# Mutating a minibinder against a DUF4347 domain-containing protein from Nisaea

Target sequence: MMHAFPVARPSSISSIASSTLFFVDQEVPNPEKILSGLNRGTIVKRLPRTGDALDAIASFAEIRTAPVERIVILSHGSAGSLRLSGQEIDSTALRDAGGALSRIRDALAPDAEIVLMSCATGASTSGRTFLRVLGIMTGATVKAADADIGKTADWEALPSAAILVGKTALASYPHRLGGRTTSGPL

Starting binder: QELSENTIYIVFPDEGKEYSPEEREAIAKEGEQILKEYKAPKKIEEFKEALKKGKPVRVVVPDPLQ

The two are predicted to dock like this:
């Protein structure tokens, strides 16, 4: 009597085709200091300098024939907001972007996650609302910091970053990813 | 080596990770497919050589949406 055993396959997380898409906003300073620490299969794209960043993400995700298991967005952030392609994206912008977010949902695998590598996007009531709206509209589990990250600071507010990027690179990153409205001390 | 708005790059697995023959075949097939999706078939031989040697490779290709 013959048995068939499943052939061992690399996990989607550990393979070169892990289906992780990593988007880098143009306003992130010295992004190679983070990107040089990537230690798993990842496809990296810079977001356009201006324009509709969510449409750009959707269009790029649609290239993959395999379902996307993770989207990472490296950008500046603040409570309930991401700074993408020269624009602040808040919950209102998400609700107005149903077309792009539906296309992202269609490209995502079951149980996919979106990781927001940005300061404080999950903070306060506005942050919780932002993450909930994004999660509902994309079907993804959304992970984000509820405090500042970067600048040799404690990346503990976003433990998912250490899954993707070596701890030495994270600890060495010399910039804070806070919102552009907070760039001055005022 | 710098990321630009007109290019993407693909990170391959770390050097020294051991793969079974079946895993190596699956990885080679996936890598070839990805390079075709991003219109970079000329990079396929570079990828396959790196996979045989167990060395990680960052493949830089033109952004297919440009």
């Amino acid at each position: 009597m013959m048995h068939a055993f499943p052939v061992a396959r690399p996990s989607s997380i550990s393979s070169i085709a892990s289906s992780t898409l990593f988007f880098v906003d143009q306003e992130v300073p010295n992004p190679e200091k983070i990107l040089s620490g990537l230690n798993r299969g990842t496809i990296v794209k810079r977001l356009p300098r201006t324009g509709d960043a969510l449409d750009a993400i959707a269009s790029f995700a649609e290239i993959r024939t395999a379902p996307v298991e993770r989207i990472v967005i490296l950008s500046h952030g603040s409570a309930g907001s991401l700074r993408l392609s020269g624009q602040e994206i808040d919950s209102t912008a998400l609700r107005d972007a149903g077309g792009a977010l539906s296309r992202i949902r269609d490209a995502l695998a079951p149980d996919a996650e979106i990781v927001l590598m940005s300061c404080a996007t999950g903070a306060s009531t506005s942050g919780r609302t932002f993450l909930r709206v994004l999660g509902i509209m994309t079907g993804a589990t959304v992970k984000a910091a509820d405090a500042d990250i970067g600048k040799t600071a404690d990346w503990e507010a976003l433990p998912s970053a250490a899954i993707l990027v070596g701890k030495t690179a994270l600890a060495s990153y010399p910039h804070r990813l806070g919102g552009r409205t907070t760039s001055g001390p005022l | 080596q710098e990321l630009s708005e007109n290019t993407i790059y693909i990170v391959f697995p770390d050097e020294g990770k051991e793969y079974s023959p079946e895993e190596r075949e699956a990885i080679a097939k996936e890598g070839e497919q990805i390079l075709k999706e991003y219109k970079a078939p000329k990079k396929i031989e570079e990828f396959k050589e790196a996979l045989k040697k167990g060395k990680p490779v960052r493949v830089v290709v033109p952004d297919p949406l440009q």

Nothing here was measured; all structures and binding effects are computational predictions.

1. Pro13→Ser changed a binder loop residue that lay against target Ile16. With this mutation, the binder was predicted to bind much more tightly, and the mutant became the current lead. Ser13 only grazed target Arg40, but binder Val11 gained contact with target Asn39 and Arg40, and binder Glu5 paired with target Arg49. Removing the rigid proline may have let the adjoining strand settle against the target.

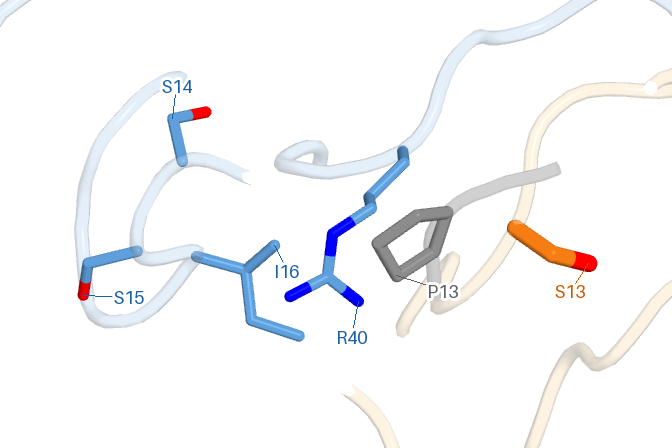
Pro13→Ser, with the old side chain gray, the new one orange, and target Ser14, Ser15, Ile16 and Arg40 blue. Throughout, dashed lines are the polar contacts of just the one model drawn; a bond that most other predictions lack is treated as absent in the text.

2. Ile10→Ala shortened a side chain in the binder's first strand that rested on target Ile43. In the prediction, the target was engaged about as well as by the current lead, which was retained. Ala10 hardly reached target Thr42 and Ile43, while binder Glu30 gained contacts with target Ala17 and Ser18. The isoleucine's packing was apparently dispensable or compensated.

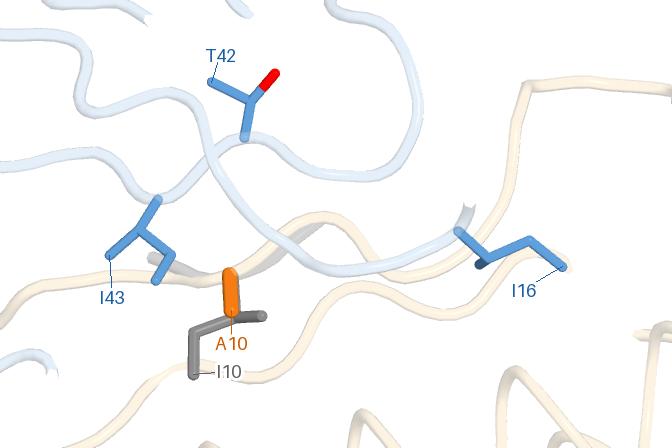
Ile10→Ala beside target Ile16, Thr42 and Ile43.

3. Thr7→Ser + Ala26→Glu altered the binder's first strand and first helix, at positions with no lasting target contact. The predicted outlook for binding was positive, and both mutations were carried forward. Ser7 stayed clear of the target and Glu26 brushed target Ser14, while binder Glu37 gained a salt bridge to target Arg64 and a hydrogen bond to Thr65. The benefit may have been indirect and could not be assigned to either mutation alone.

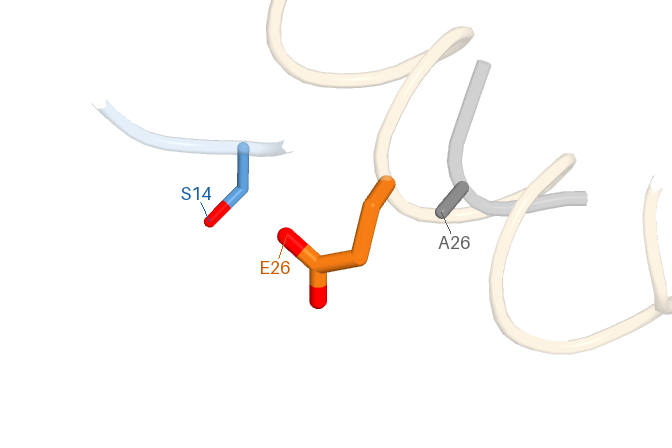
Ala26→Glu near target Ser14.

4. Val11→Lys replaced a binder strand residue that touched target Leu38, Asn39, Arg40 and Thr42 and paired through its backbone with Gly41 and Thr42. The mutant was predicted to bind less tightly than the current lead and was dropped. Lys11 kept the pairing and hydrogen-bonded to the backbone of target Leu38, but lost side-chain contact with Arg40 and Thr42. Binder Arg58 also lost its hydrogen bonds to target Leu35 and Ser36, suggesting that a long, positive side chain disturbed this nearby arginine.

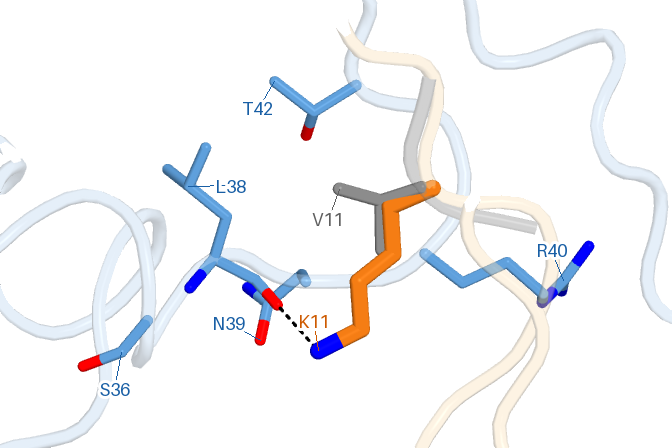
Val11→Lys among target Ser36, Leu38, Asn39, Arg40 and Thr42.

5. Pro64→Ala changed a residue in the binder's C-terminal loop that only skimmed target Ile63. With alanine in place, the modelled binder engaged the target less well, and the current lead stood. Ala64 made no lasting contact, and binder Leu65 came away from target Ser59 and Phe60. The proline probably mattered by holding its neighbor in position.

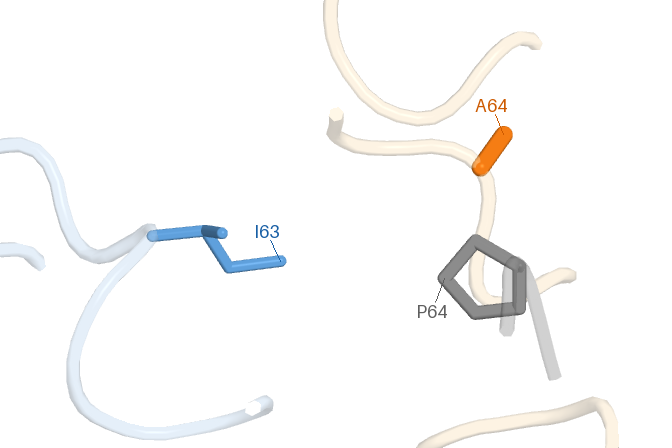
Pro64→Ala near target Ile63.

6. Glu2→Asp + Ile8→Arg changed a binder loop residue close to the like-charged target Glu32, and a strand residue nestled against target Lys45 and Phe60. The predicted binding outlook was strongly negative, and the pair was discarded. No reliable arrangement of the complex emerged, so new contacts could not be read. Arginine would plausibly suit neither an aromatic ring's nonpolar surroundings nor a neighboring lysine, but the two mutations were not separated here.

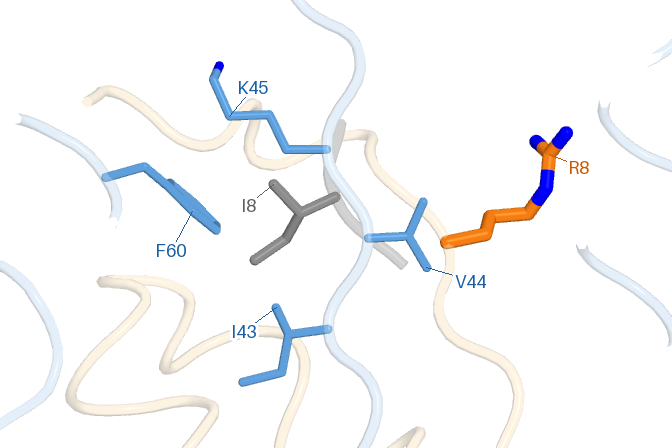
Ile8→Arg, overlaid on the earlier design's pose, with target Ile43, Val44, Lys45 and Phe60.

7. Gln66→Glu added charge to the binder's last residue, which had fleeting contact with target Lys45. The mutant was predicted to bind about as tightly as the current lead and did not replace it. Glu66 formed no persistent contact despite its complementary charge, perhaps because the chain end was too mobile.

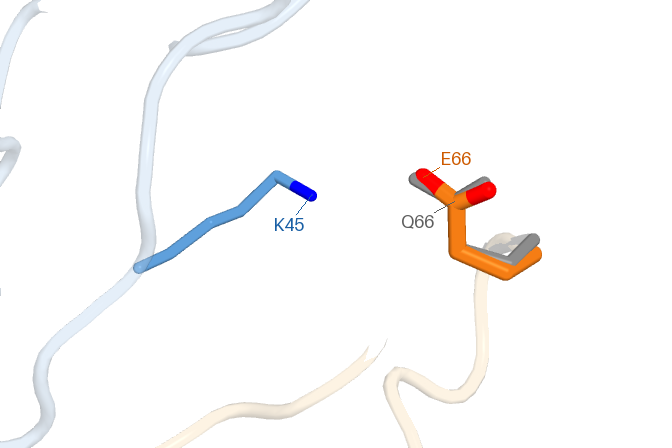
Gln66→Glu near target Lys45.

8. Tyr9→Phe removed the hydroxyl from a binder strand residue that lay against target Val44 and shared backbone hydrogen bonding with it. Computed engagement of the target was poorer than with the current lead, so tyrosine stayed. Phe9 kept those contacts and added target Leu35, but the salt bridges from binder Glu5 to target Arg49 and from binder Glu37 to target Arg64 disappeared. The ring's new packing may have shifted the binder at the expense of more distant contacts.

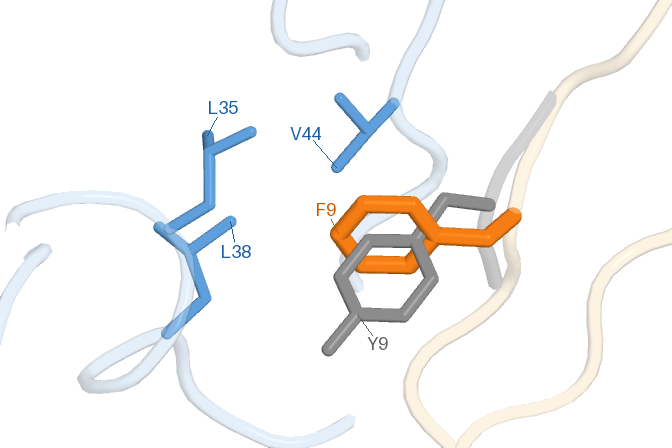
Tyr9→Phe beside target Leu35, Leu38 and Val44.

9. Tyr19→Lys changed a binder loop residue in marginal contact with target Arg40. The outlook for predicted binding was negative, and the mutation was not kept. Lys19 had no regular partner on the target, and binder Ile27 moved from target Arg40 to Ile16. The tyrosine may have helped organize this side of the binder, although its sparse target contacts explained little.

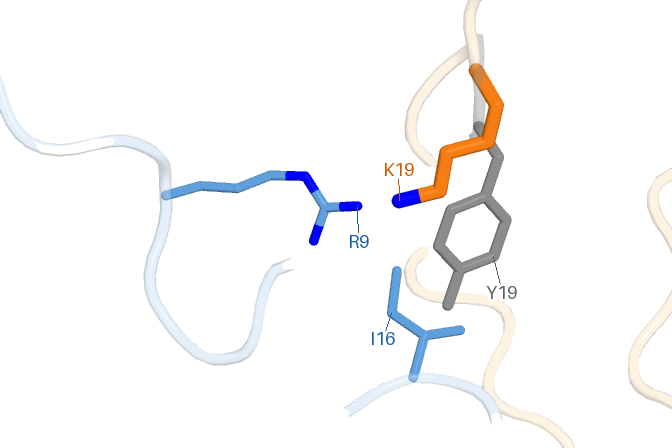
Tyr19→Lys, with the old binder overlaid on the new pose, and target Arg9 and Ile16.

10. Tyr9→Leu put an aliphatic side chain at the binder position that paired with and rested against target Val44. With this mutation, the binder was predicted to bind more tightly, and the mutant became the current lead. Leu9 preserved both interactions, and nothing changed elsewhere, so the contacts did not explain the gain. Since phenylalanine had fared worse, leucine's smaller size or its shape was a likelier cause than loss of the hydroxyl.

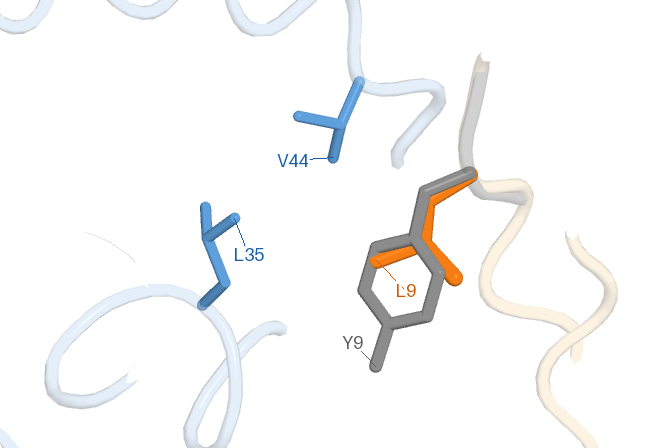
Tyr9→Leu beside target Leu35 and Val44.

11. Glu5→Arg + Ile8→Trp replaced the binder's salt-bridge partner for target Arg49 and its contact with target Lys45 and Phe60. With both in place, the target was predicted to be engaged far less well, and the current lead was kept. Arg5 lost the bridge and only grazed target Gln26 and Lys45. Trp8 added contact with target Ile43, while binder Arg58 lost its hydrogen bond to target Leu38. The bulky ring may have strained the fit, though either mutation could have contributed.

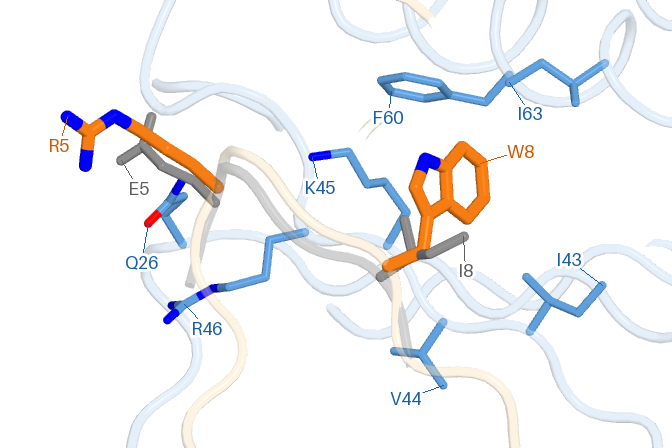
Glu5→Arg + Ile8→Trp with target Gln26, Ile43, Lys45, Arg46 and Phe60.

12. Leu65→Ile reshaped a binder loop side chain that covered Ser59, Phe60 and Ile63 on a target helix. The computed outlook was unfavorable for binding, and leucine was retained. Ile65 still met target Ser59 and Ile63 but no longer Phe60. Branching closer to the backbone probably kept it from reaching the ring.

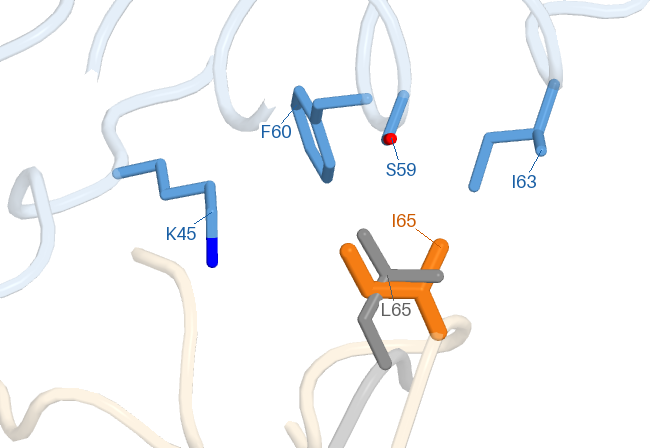
Leu65→Ile against target Ser59, Phe60 and Ile63.

13. Ile27→Tyr enlarged a residue in the binder's first helix that leaned on target Arg40. The mutant was expected to bind less tightly than the current lead and was set aside. Tyr27 lay against target Ile16 instead, and binder Asp14 formed a salt bridge with target Arg40. These contacts did not account for the decline, though the larger ring may have fitted less comfortably.

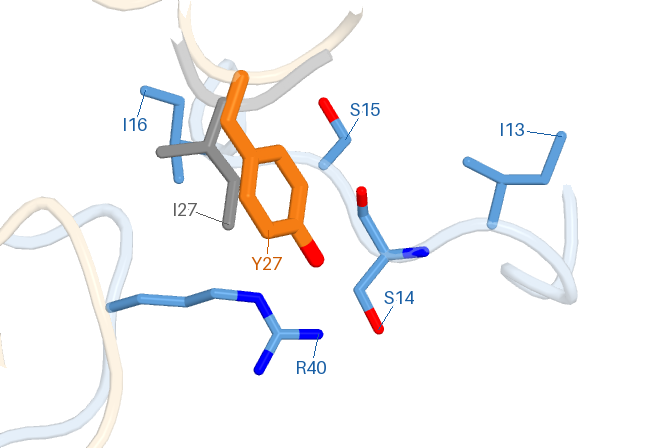
Ile27→Tyr near target Ile13, Ile16 and Arg40.

14. Ile8→Glu placed a negative charge at the binder position adjoining target Lys45 and Phe60. Predicted engagement was far poorer than with the current lead, which remained unchanged. The complex could not be modelled with confidence. This single mutation showed the position's importance: a possible pairing with target Lys45 apparently could not replace nonpolar packing. The mutants carrying arginine or tryptophan here were also consistent with a need for a compact hydrophobic residue.

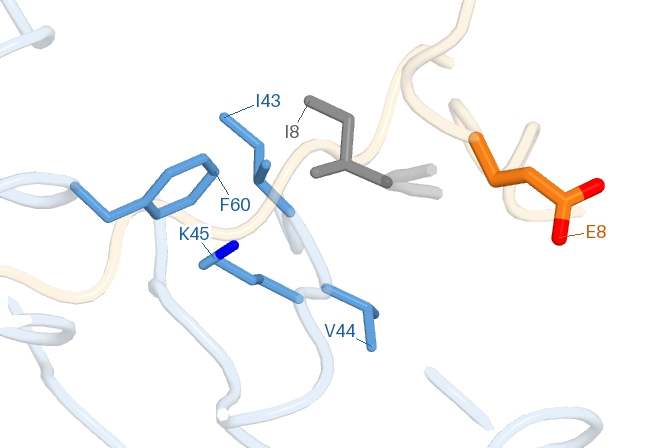
Ile8→Glu, overlaid on the earlier design's pose, with target Ile43, Val44, Lys45 and Phe60.

15. Glu5→Lys reversed the charge of the binder loop residue paired with target Arg49. The predicted effect on binding was roughly neutral, and the current lead was retained. Lys5 lost the salt bridge and only brushed target Gln26 and Arg46. The bridge therefore seemed to contribute little, which pointed toward Trp8 as the main liability in mutant 11, although Arg5 was never tested alone.

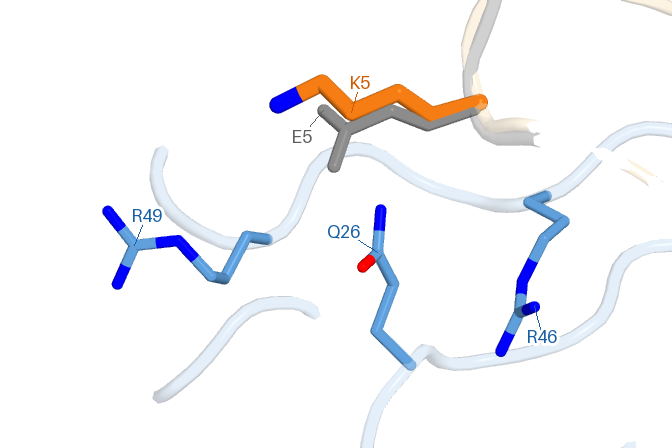
Glu5→Lys near target Gln26, Arg46 and Arg49.

16. Tyr19→Glu + Glu37→Trp changed the binder loop residue that skimmed target Arg40, and a helix residue that formed a salt bridge with target Arg64 and a hydrogen bond with Thr65. The mutant was predicted to bind less tightly, and neither mutation was kept. Glu19 still scarcely met target Arg40. Trp37 touched target Thr65 and hydrogen-bonded to the backbone of Ile63, but the salt bridge was gone, as was the contact between binder Tyr38 and target Ile63. Those losses may have mattered, but so may the removal of Tyr19, whose replacement had already fared poorly in mutant 9.

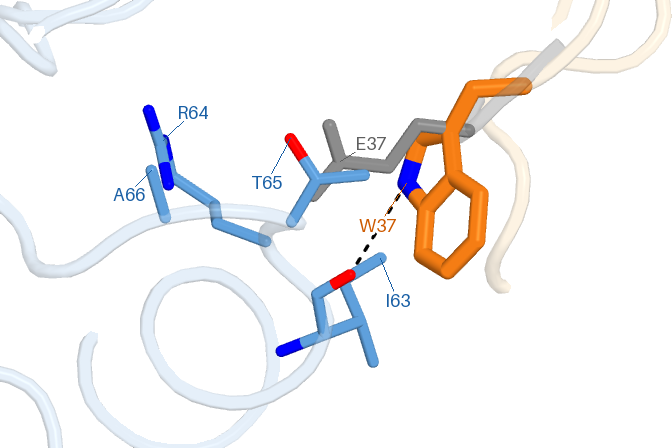
Glu37→Trp beside target Ile63, Arg64, Thr65 and Ala66.

The best design overall was mutant 10, which carried Thr7→Ser + Tyr9→Leu + Pro13→Ser + Ala26→Glu. It was predicted to bind far better than the starting binder, with a confidently modelled interface.

Final binder: QELSENSILIVFSDEGKEYSPEEREEIAKEGEQILKEYKAPKKIEEFKEALKKGKPVRVVVPDPLQ

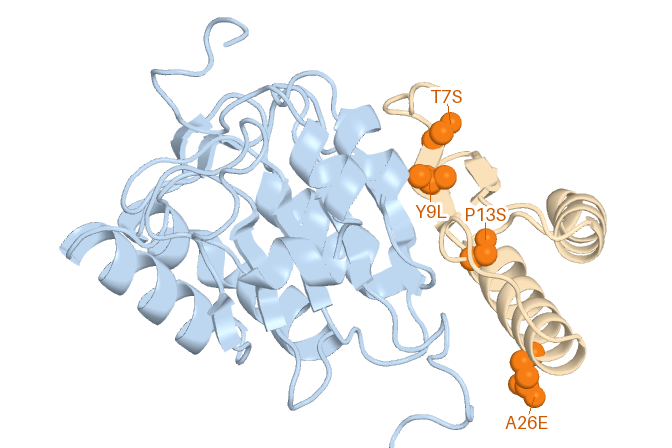
The final complex, with the target pale blue, the binder pale orange, and side chains that differ from the start as orange spheres.

For this target, the predictions favored a binder strand whose positions 9 and 11 paired through the backbone with target Gly41, Thr42 and Val44. Moderately sized aliphatic side chains suited it: isoleucine at 8, leucine at 9 and valine at 11, followed by serine rather than proline at 13. Target Phe60 and Ile63 formed a hydrophobic patch covered by binder Tyr38 and Leu65, the latter apparently positioned by Pro64. Binder Glu37, Arg58 and Asp63 supplied polar contacts with target Arg64, the backbone around Ser36, and Lys45, respectively, although none was mutated alone.

The predictions disfavored charge, and probably bulk, at binder position 8, as well as phenylalanine at 9, lysine at 11 or 19, tyrosine at 27, alanine at 64 and isoleucine at 65. Binder positions 5, 10 and 66 tolerated the single substitutions tried.